Substitutions in a minibinder against a MobB domain-containing protein

The target was a molybdopterin-guanine dinucleotide biosynthesis protein B (MobB) domain-containing protein from Bacillales.

Target sequence: MAVVKPFVFQVVGYQNRGKTTFIKKVIEKLRKVKVEVAVLKHHGHGGKPDIANLKDSHNHFQAGAVASLVEGDGTMELLGNLNAGASITELIQLLGLFHPDVILIEGYKQEDFPKVILIKEESDLILLETLLNVKAAIAWPECLERTMNHATVPVFPLDADLFFEWFLERILEWHNARSIVLRKMDEGDQ

Starting binder sequence: MSEREKVMEKIKNSLRNVFRGQLKKLIRYIREGEDGEKALNSAVSYIRISIKVAAKEFKLSKEEVEELEKLFEEMKKEFEEAKEIAEEEVRS

Here is the predicted structure of the unmutated complex.
């Protein structure tokens, strides 16, 4: 009867701070320990996301269908119009259909999920003061000491190793605590 | 002050910054209804990982790590005191 909700965690920072590369490395490490990950990315510049080379199977979306799903060869592609703008909650629920253990969010800086901030330059440090629910910072080598002097959260180097150790503990705490609570509720005071 | 002593003072100041941030969060979470022991363990874990990172990045000696561990023990005592005060406030 356990309902498993994914651990949602943001990776944020200004443009060209290495978010995509960092997330890729974290995914690779999580796969090695059998933690399943889904990703949500905010396309914050340049309008609509680039839609891949569309095939005839997506012609219905181009004709105006509100959504089109193509499935085959063990994968799927979904295109959809988010009319009045889907909430981040709705997008997370959509990814939940894949039953991930973790949802990594690239961007959406103003949301209040637990997050890490990538810091490359001194001007980035303001994000530590202005963003909600910051759990840690990842600092480029040139800014590491400056970030350490400023931050009231742990600061990790750009190398993902120690961050990954710490992050995996957060994931396990999330799922273990939820699993324990649900098990106790099922058992009751039996 | 030797170069190693300057590095250690920078690390200690960074840990004090993390400590201050986690102390505020610990008190706030308890006031918001979080279990005090859970909030305490979270705050402690942030200091612990910060020491691990410093030890690796600055290649700290065993003696330098032990120096940070002494500071950490002081911080744990302060976290516990703050936890007890916040819990008493919630009960009253």
């Amino acid at each position: 009867m356990a309902v498993v909700k994914p651990f949602v965690f943001q990776v944020v920072g200004y443009q060209n701070r290495g978010k995509t590369t960092f997330i890729k490395k974290v995914i690779e490490k999580l796969r090695k320990v059998k933690v399943e990950v889904a990703v949500l990315k905010h396309h914050g510049h340049g309008g609509k996301p680039d839609i891949a080379n569309l095939k005839d199977s997506h012609n219905h979306f181009q004709a105006g269908a509100v959504a089109s799903l193509v499935e085959g060869d063990g994968t799927m592609e979904l295109l959809g119009n988010l009319n009045a703008g889907a909430s981040i909650t709705e997008l997370i629920q959509l990814l939940g259909l894949f039953h991930p253990d973790v949802i990594l969010i690239e961007g959406y800086k103003q949301e209040d999920f637990p997050k890490v901030i990538l810091i490359k330059e001194e001007s980035d440090l303001i994000l530590l003061e202005t963003l909600l629910n910051v759990k840690a910072a990842i600092a480029w080598p040139e800014c590491l000491e400056r970030t350490m002097n400023h931050a009231t959260v742990p600061v990790f180097p750009l190398d993902a190793d120690l961050f990954f150790e710490w992050f995996l503990e957060r994931i396990l705490e999330w799922h273990n605590a939820r699993s324990i609570v649900l098990r106790k509720m099922d058992e009751g005071d039996q | 002050m030797s170069e190693r002593e300057k590095v250690m003072e920078k690390i200690k100041n960074s840990l004090r910054n993390v400590f201050r941030g986690q102390l505020k969060k610990l008190i706030r979470y308890i006031r918001e209804g979080e279990d005090g022991e859970k909030a305490l363990n979270s705050a402690v874990s942030y200091i612990r990982i910060s020491i691990k990172v410093a030890a690796k990045e600055f290649k700290l000696s065993k003696e330098e790590v032990e120096e940070l561990e002494k500071l950490f023990e002081e911080m744990k005592k302060e976290f516990e005191e703050a936890k007890e005060i916040a819990e008493e406030e919630v009960r009253s």

All structures, and all effects of substitutions on binding, were computed rather than measured.

Candidate 1. K10F replaced a lysine in binder helix 1 that formed a salt bridge with target E145. Predicted affinity came out far ahead of the starting design's. The phenylalanine packed against target E145 and M148, suggesting that nonpolar cover for this helical patch outweighed the charge pair. Elsewhere, binder Y29 and S45 gained hydrogen bonds to target K135 and R170, respectively, and binder F58 reached target E145. This variant became the running best.

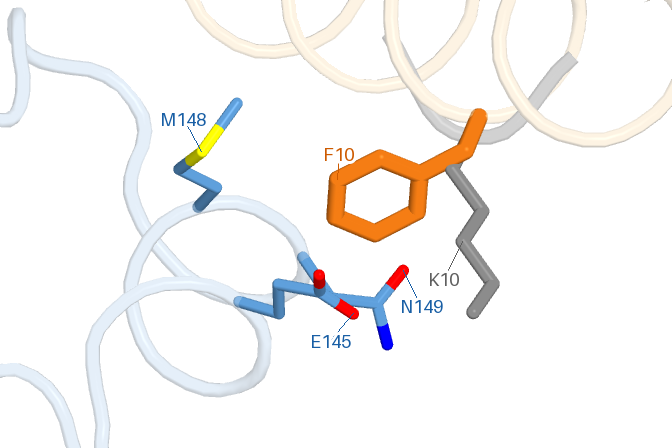
K10F beside target E145, M148 and N149, with the old side chain gray, the new one orange and target residues blue. Only one of the repeated predictions is pictured each time, with dashes for its possible hydrogen bonds; a bond that most other predictions lack is treated as absent in the text.

Candidate 2. K38M changed a lysine in binder helix 2 that only grazed target A177. The binder bearing it was predicted to engage the target far less tightly than the running best. No reliable bound arrangement emerged. This peripheral site may prefer a polar side chain, but the original contact did not explain the loss.

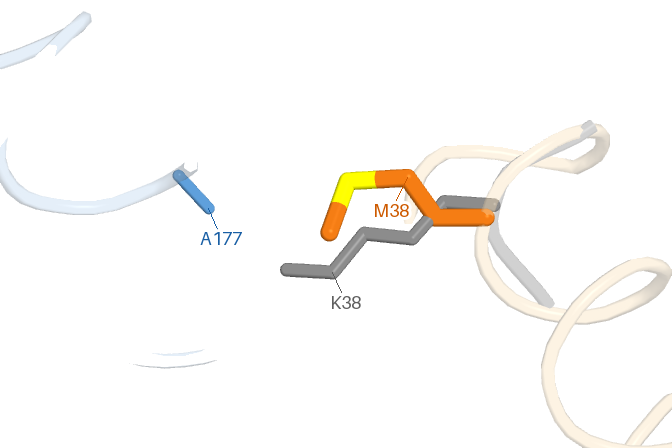
K38M overlaid on the earlier pose, near target A177.

Candidate 3. G21L added a side chain in binder helix 1 where glycine had brushed target T152. The substitution was computed to be strongly detrimental. The variant could not be placed with confidence, possibly because leucine needed more room than the close approach to this target loop allowed.

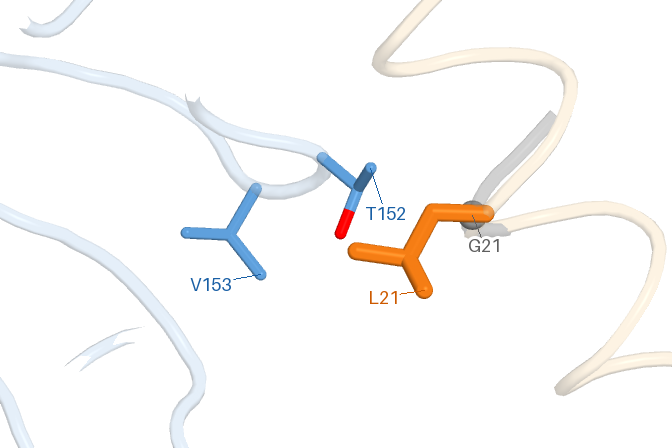
G21L overlaid on the earlier pose, near target T152 and V153.

Candidate 4. K52Y replaced a lysine in binder helix 2 that paired with target E165. The modelled complex was far weaker than that of the running best. Its geometry was uncertain, but tyrosine could not have kept the salt bridge, and its ring may have fitted poorly.

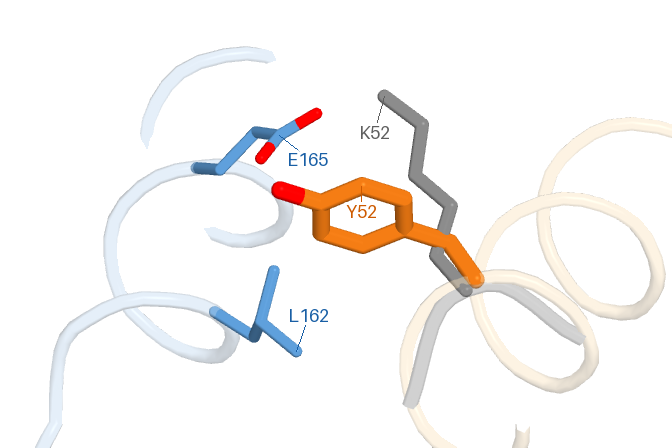
K52Y overlaid on the earlier pose, near target L162 and E165.

Candidate 5. F10M exchanged the binder ring resting on target E145 and M148 for a flexible thioether. Predicted affinity came out about even with the running best. Methionine lay against the same residues, suggesting that nonpolar contact mattered more than aromaticity. The binder kept F10.

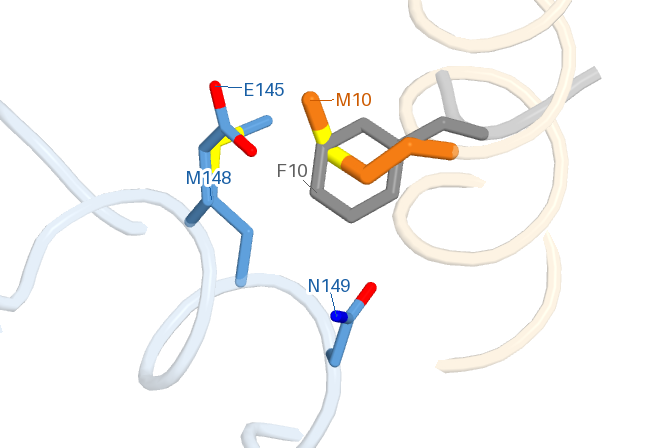
F10M beside target E145, M148 and N149.

Candidate 6. V18S altered a valine in binder helix 1 that nestled against target V153 and P154. The resulting binder was expected to hold the target far less tightly than the running best. No dependable pose was obtained. Small, polar serine probably covered these hydrophobic loop residues poorly.

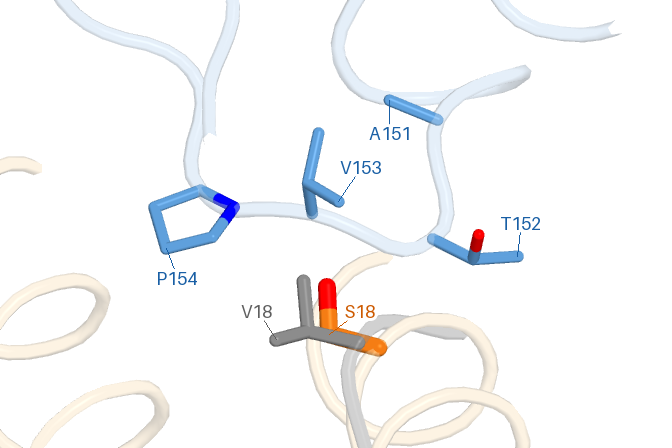
V18S overlaid on the earlier pose, near target A151, T152, V153 and P154.

Candidate 7. F10W enlarged the binder ring that met target E145 and M148. The computed effect was a large loss of binding. Tryptophan nevertheless retained both contacts and added packing and a hydrogen bond with target N149. These contacts did not account for the result, although the indole may have been too bulky to sit comfortably.

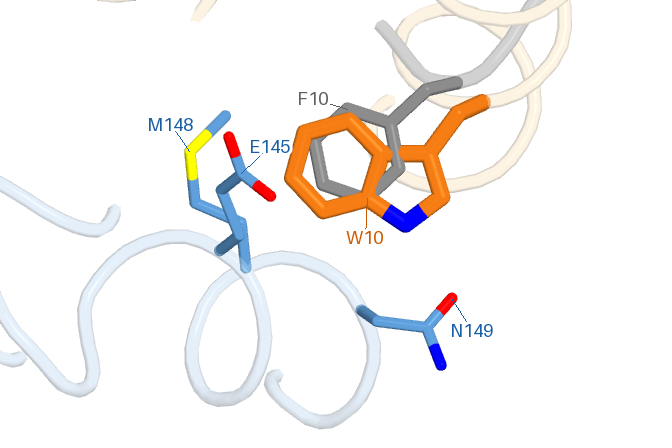
F10W beside target E145, M148 and N149.

Candidate 8. Y29R replaced a tyrosine in binder helix 1 that hydrogen-bonded to target K135. The complex was predicted to be tighter than that of the running best. Arginine made no persistent target contact in this model, leaving the gain without a direct explanation; longer-range attraction to acidic target residues was one possibility. Y29R was carried forward with K10F.

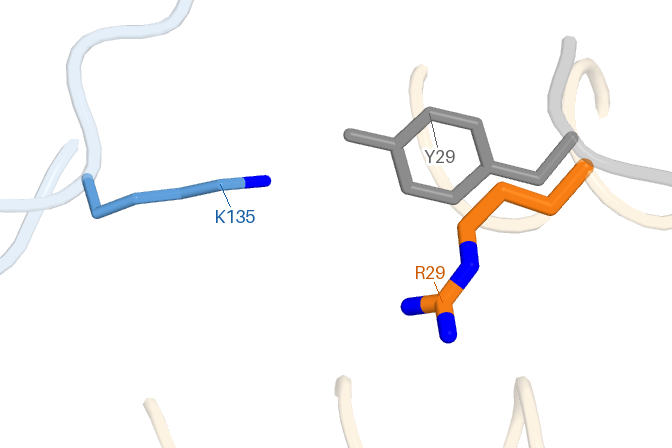
Y29R beside target K135.

Candidate 9. V18H introduced an imidazole where the binder's valine contacted target V153 and P154. Predicted affinity fell far behind the running best. The variant had no trustworthy bound model. Histidine is larger than valine and serine smaller, but both are more polar, so this loop probably called for a compact hydrophobic partner.

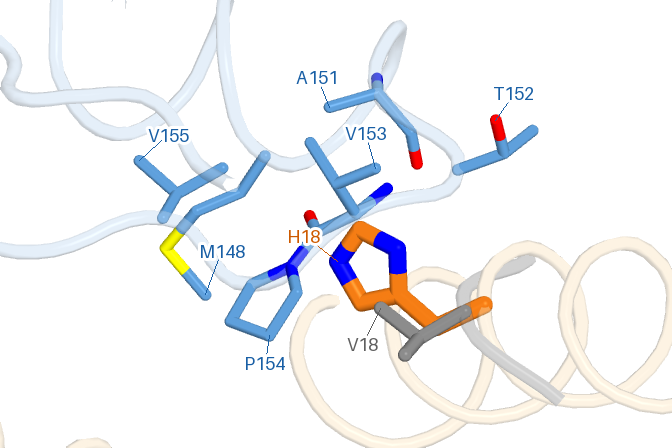
V18H overlaid on the earlier pose, near target M148 and A151 through V155.

Candidate 10. K56M changed a lysine in binder helix 2 that formed a salt bridge with target D159 and leaned on target L162. This binder was predicted to engage the target less tightly than the running best. Methionine preserved the packing but lost the salt bridge, the likely cause of the decline. Binder R29 also came near the similarly charged target K135.

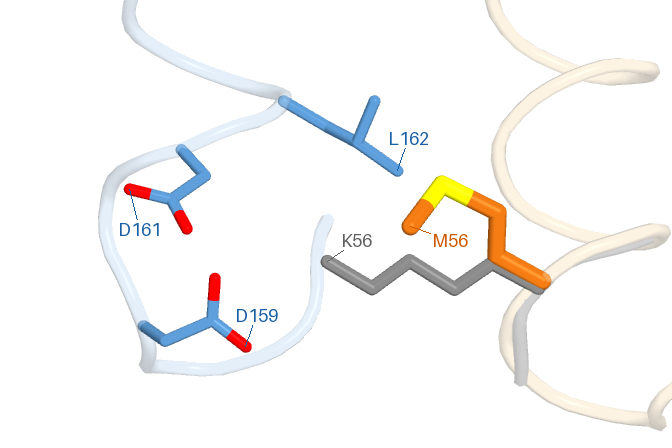
K56M beside target D159, D161 and L162.

Candidate 11. Y46T shortened a side chain in binder helix 2 that lay across target P154, W166 and R170. The computed verdict was beneficial. Threonine still packed against target P154 and W166, and it hydrogen-bonded to the latter. Binder S45 switched its hydrogen bond from target R170 to E169, binder I49 traded target P154 for E165, and binder K52 reached target L162. Binder K25 lost its hydrogen bond to the backbone of target V134. The smaller residue may have let the helix settle more favorably. The running best became K10F+Y29R+Y46T.

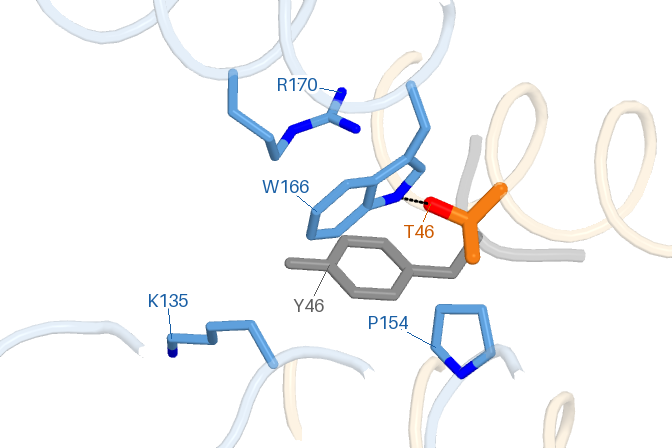
Y46T beside target K135, P154, W166 and R170.

Candidate 12. K38N replaced a binder lysine that by now rested on target E173 and hydrogen-bonded to its backbone. The modelled complex was about as tight as that of the running best. Asparagine only skimmed target E173 and A177, while binder S45 gained a hydrogen bond to target R170. The lysine's contacts thus seemed dispensable when the replacement was polar. The substitution was not retained.

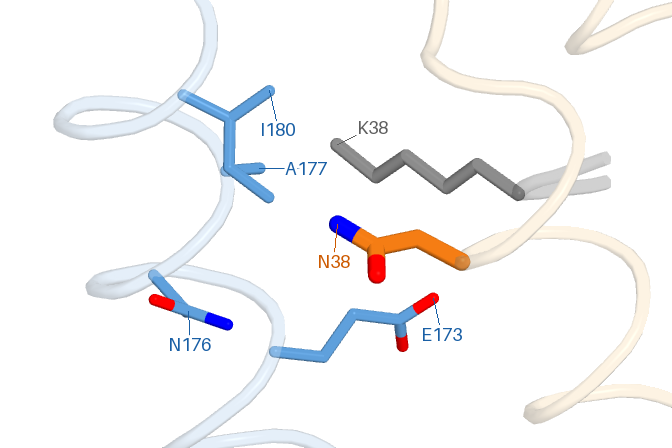
K38N beside target E173, N176, A177 and I180.

Candidate 13. F10R placed a positive charge where the binder's phenylalanine now covered target E145, M148 and N149. Predicted affinity came out behind the running best. Arginine packed against target E145 and formed a salt bridge with it, but gave up the other contacts. As with the original lysine, a charge pair apparently could not make up for leaving target M148 less covered.

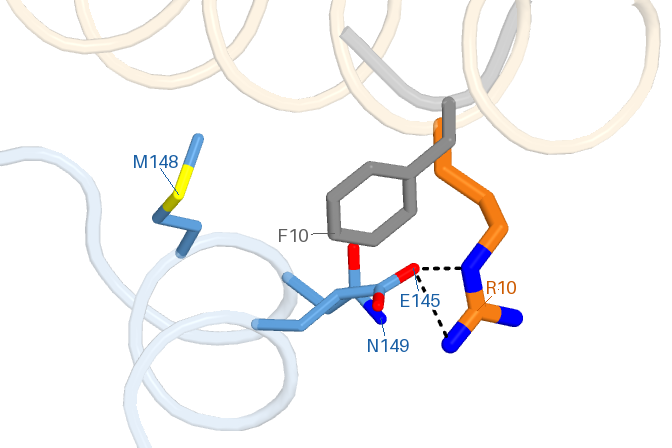
F10R beside target E145, M148 and N149.

Candidate 14. N17L changed an asparagine in binder helix 1 that hydrogen-bonded to the backbone of target N149. The binder bearing it was expected to engage the target about as tightly as the running best. Leucine made only glancing contacts along target M148 through T152, so the hydrogen bond either contributed little or was offset by them. The binder kept N17.

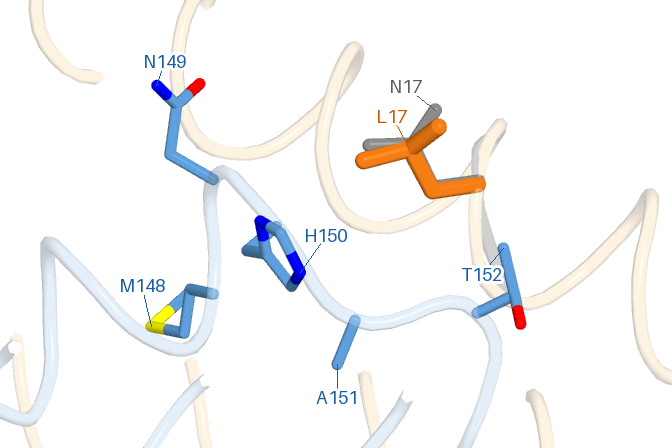
N17L beside target M148, N149, H150, A151 and T152.

Candidate 15. K38E reversed the charge of the binder lysine that contacted target E173 and bonded to its backbone. The change was computed to be essentially inconsequential. Glutamate hydrogen-bonded to target N176, and binder T46 lost its packing against target W166. Taken with the asparagine and methionine variants, this suggested that polarity mattered more than charge, although methionine had been tested in an earlier design. The running best was unchanged.

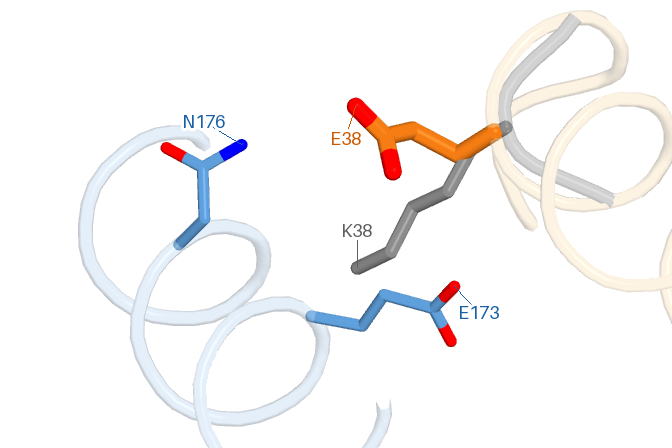
K38E beside target E173 and N176.

Candidate 16. F58P replaced a phenylalanine in binder helix 2 that sat against target E145 and M148. The predicted complex was far weaker than that of the running best. Proline had no lasting target contact, and binder E57 lost its packing against target L144 and P157. Removing the ring probably exposed the patch shared with binder F10, and proline may also have distorted the helix.

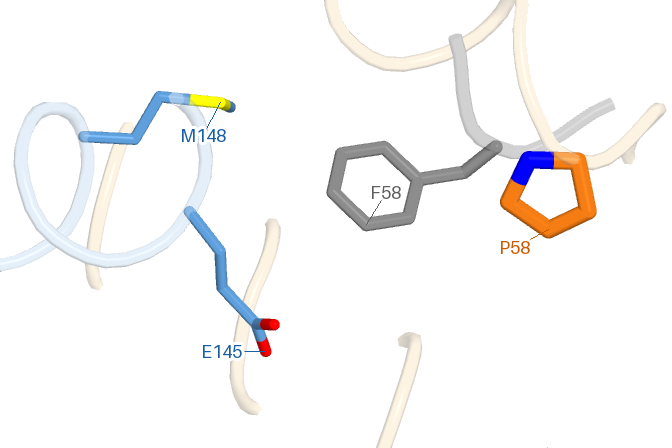
F58P beside target E145 and M148.

The best design overall was K10F+Y29R+Y46T, which had a confidently modelled interface and was predicted to bind far more tightly than the starting design.

Final binder sequence: MSEREKVMEFIKNSLRNVFRGQLKKLIRRIREGEDGEKALNSAVSTIRISIKVAAKEFKLSKEEVEELEKLFEEMKKEFEEAKEIAEEEVRS

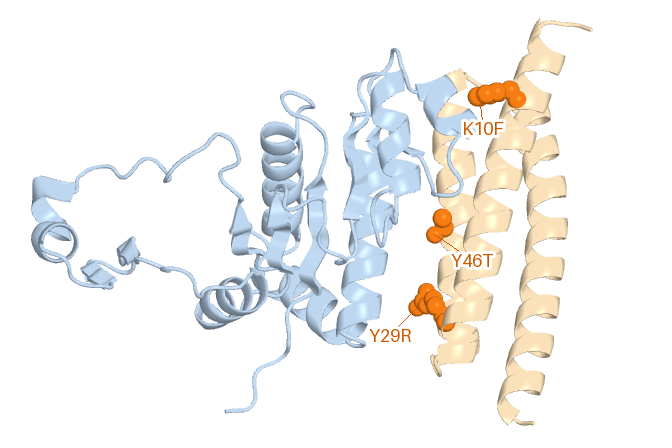
The whole final complex, with the target pale blue, the binder pale orange and the side chains of K10F+Y29R+Y46T as orange spheres.

Overall, the predictions favored nonpolar cover of target E145 and M148 by binder positions 10 and 58. Phenylalanine served at both, and methionine did about as well at 10. Beside the target loop from T152 to P154, they favored valine at binder position 18 and glycine at 21. Along binder helix 2, they preferred threonine to tyrosine at 46, facing target P154 and W166, and lysines at 52 and 56 to pair with target E165 and D159. Binder I49 and V53 supplied hydrophobic packing around target F156 but were not varied. Arginine was preferred to tyrosine at binder position 29 and formed a salt bridge with target E173 in the final model. Binder position 17 tolerated leucine, and 38 accepted polar residues of either charge or none. In the binder, the predictions argued against tryptophan or a positive charge at 10, polar residues at 18, leucine at 21, methionine at 38, loss of the charge at 52 or 56, and proline at 58.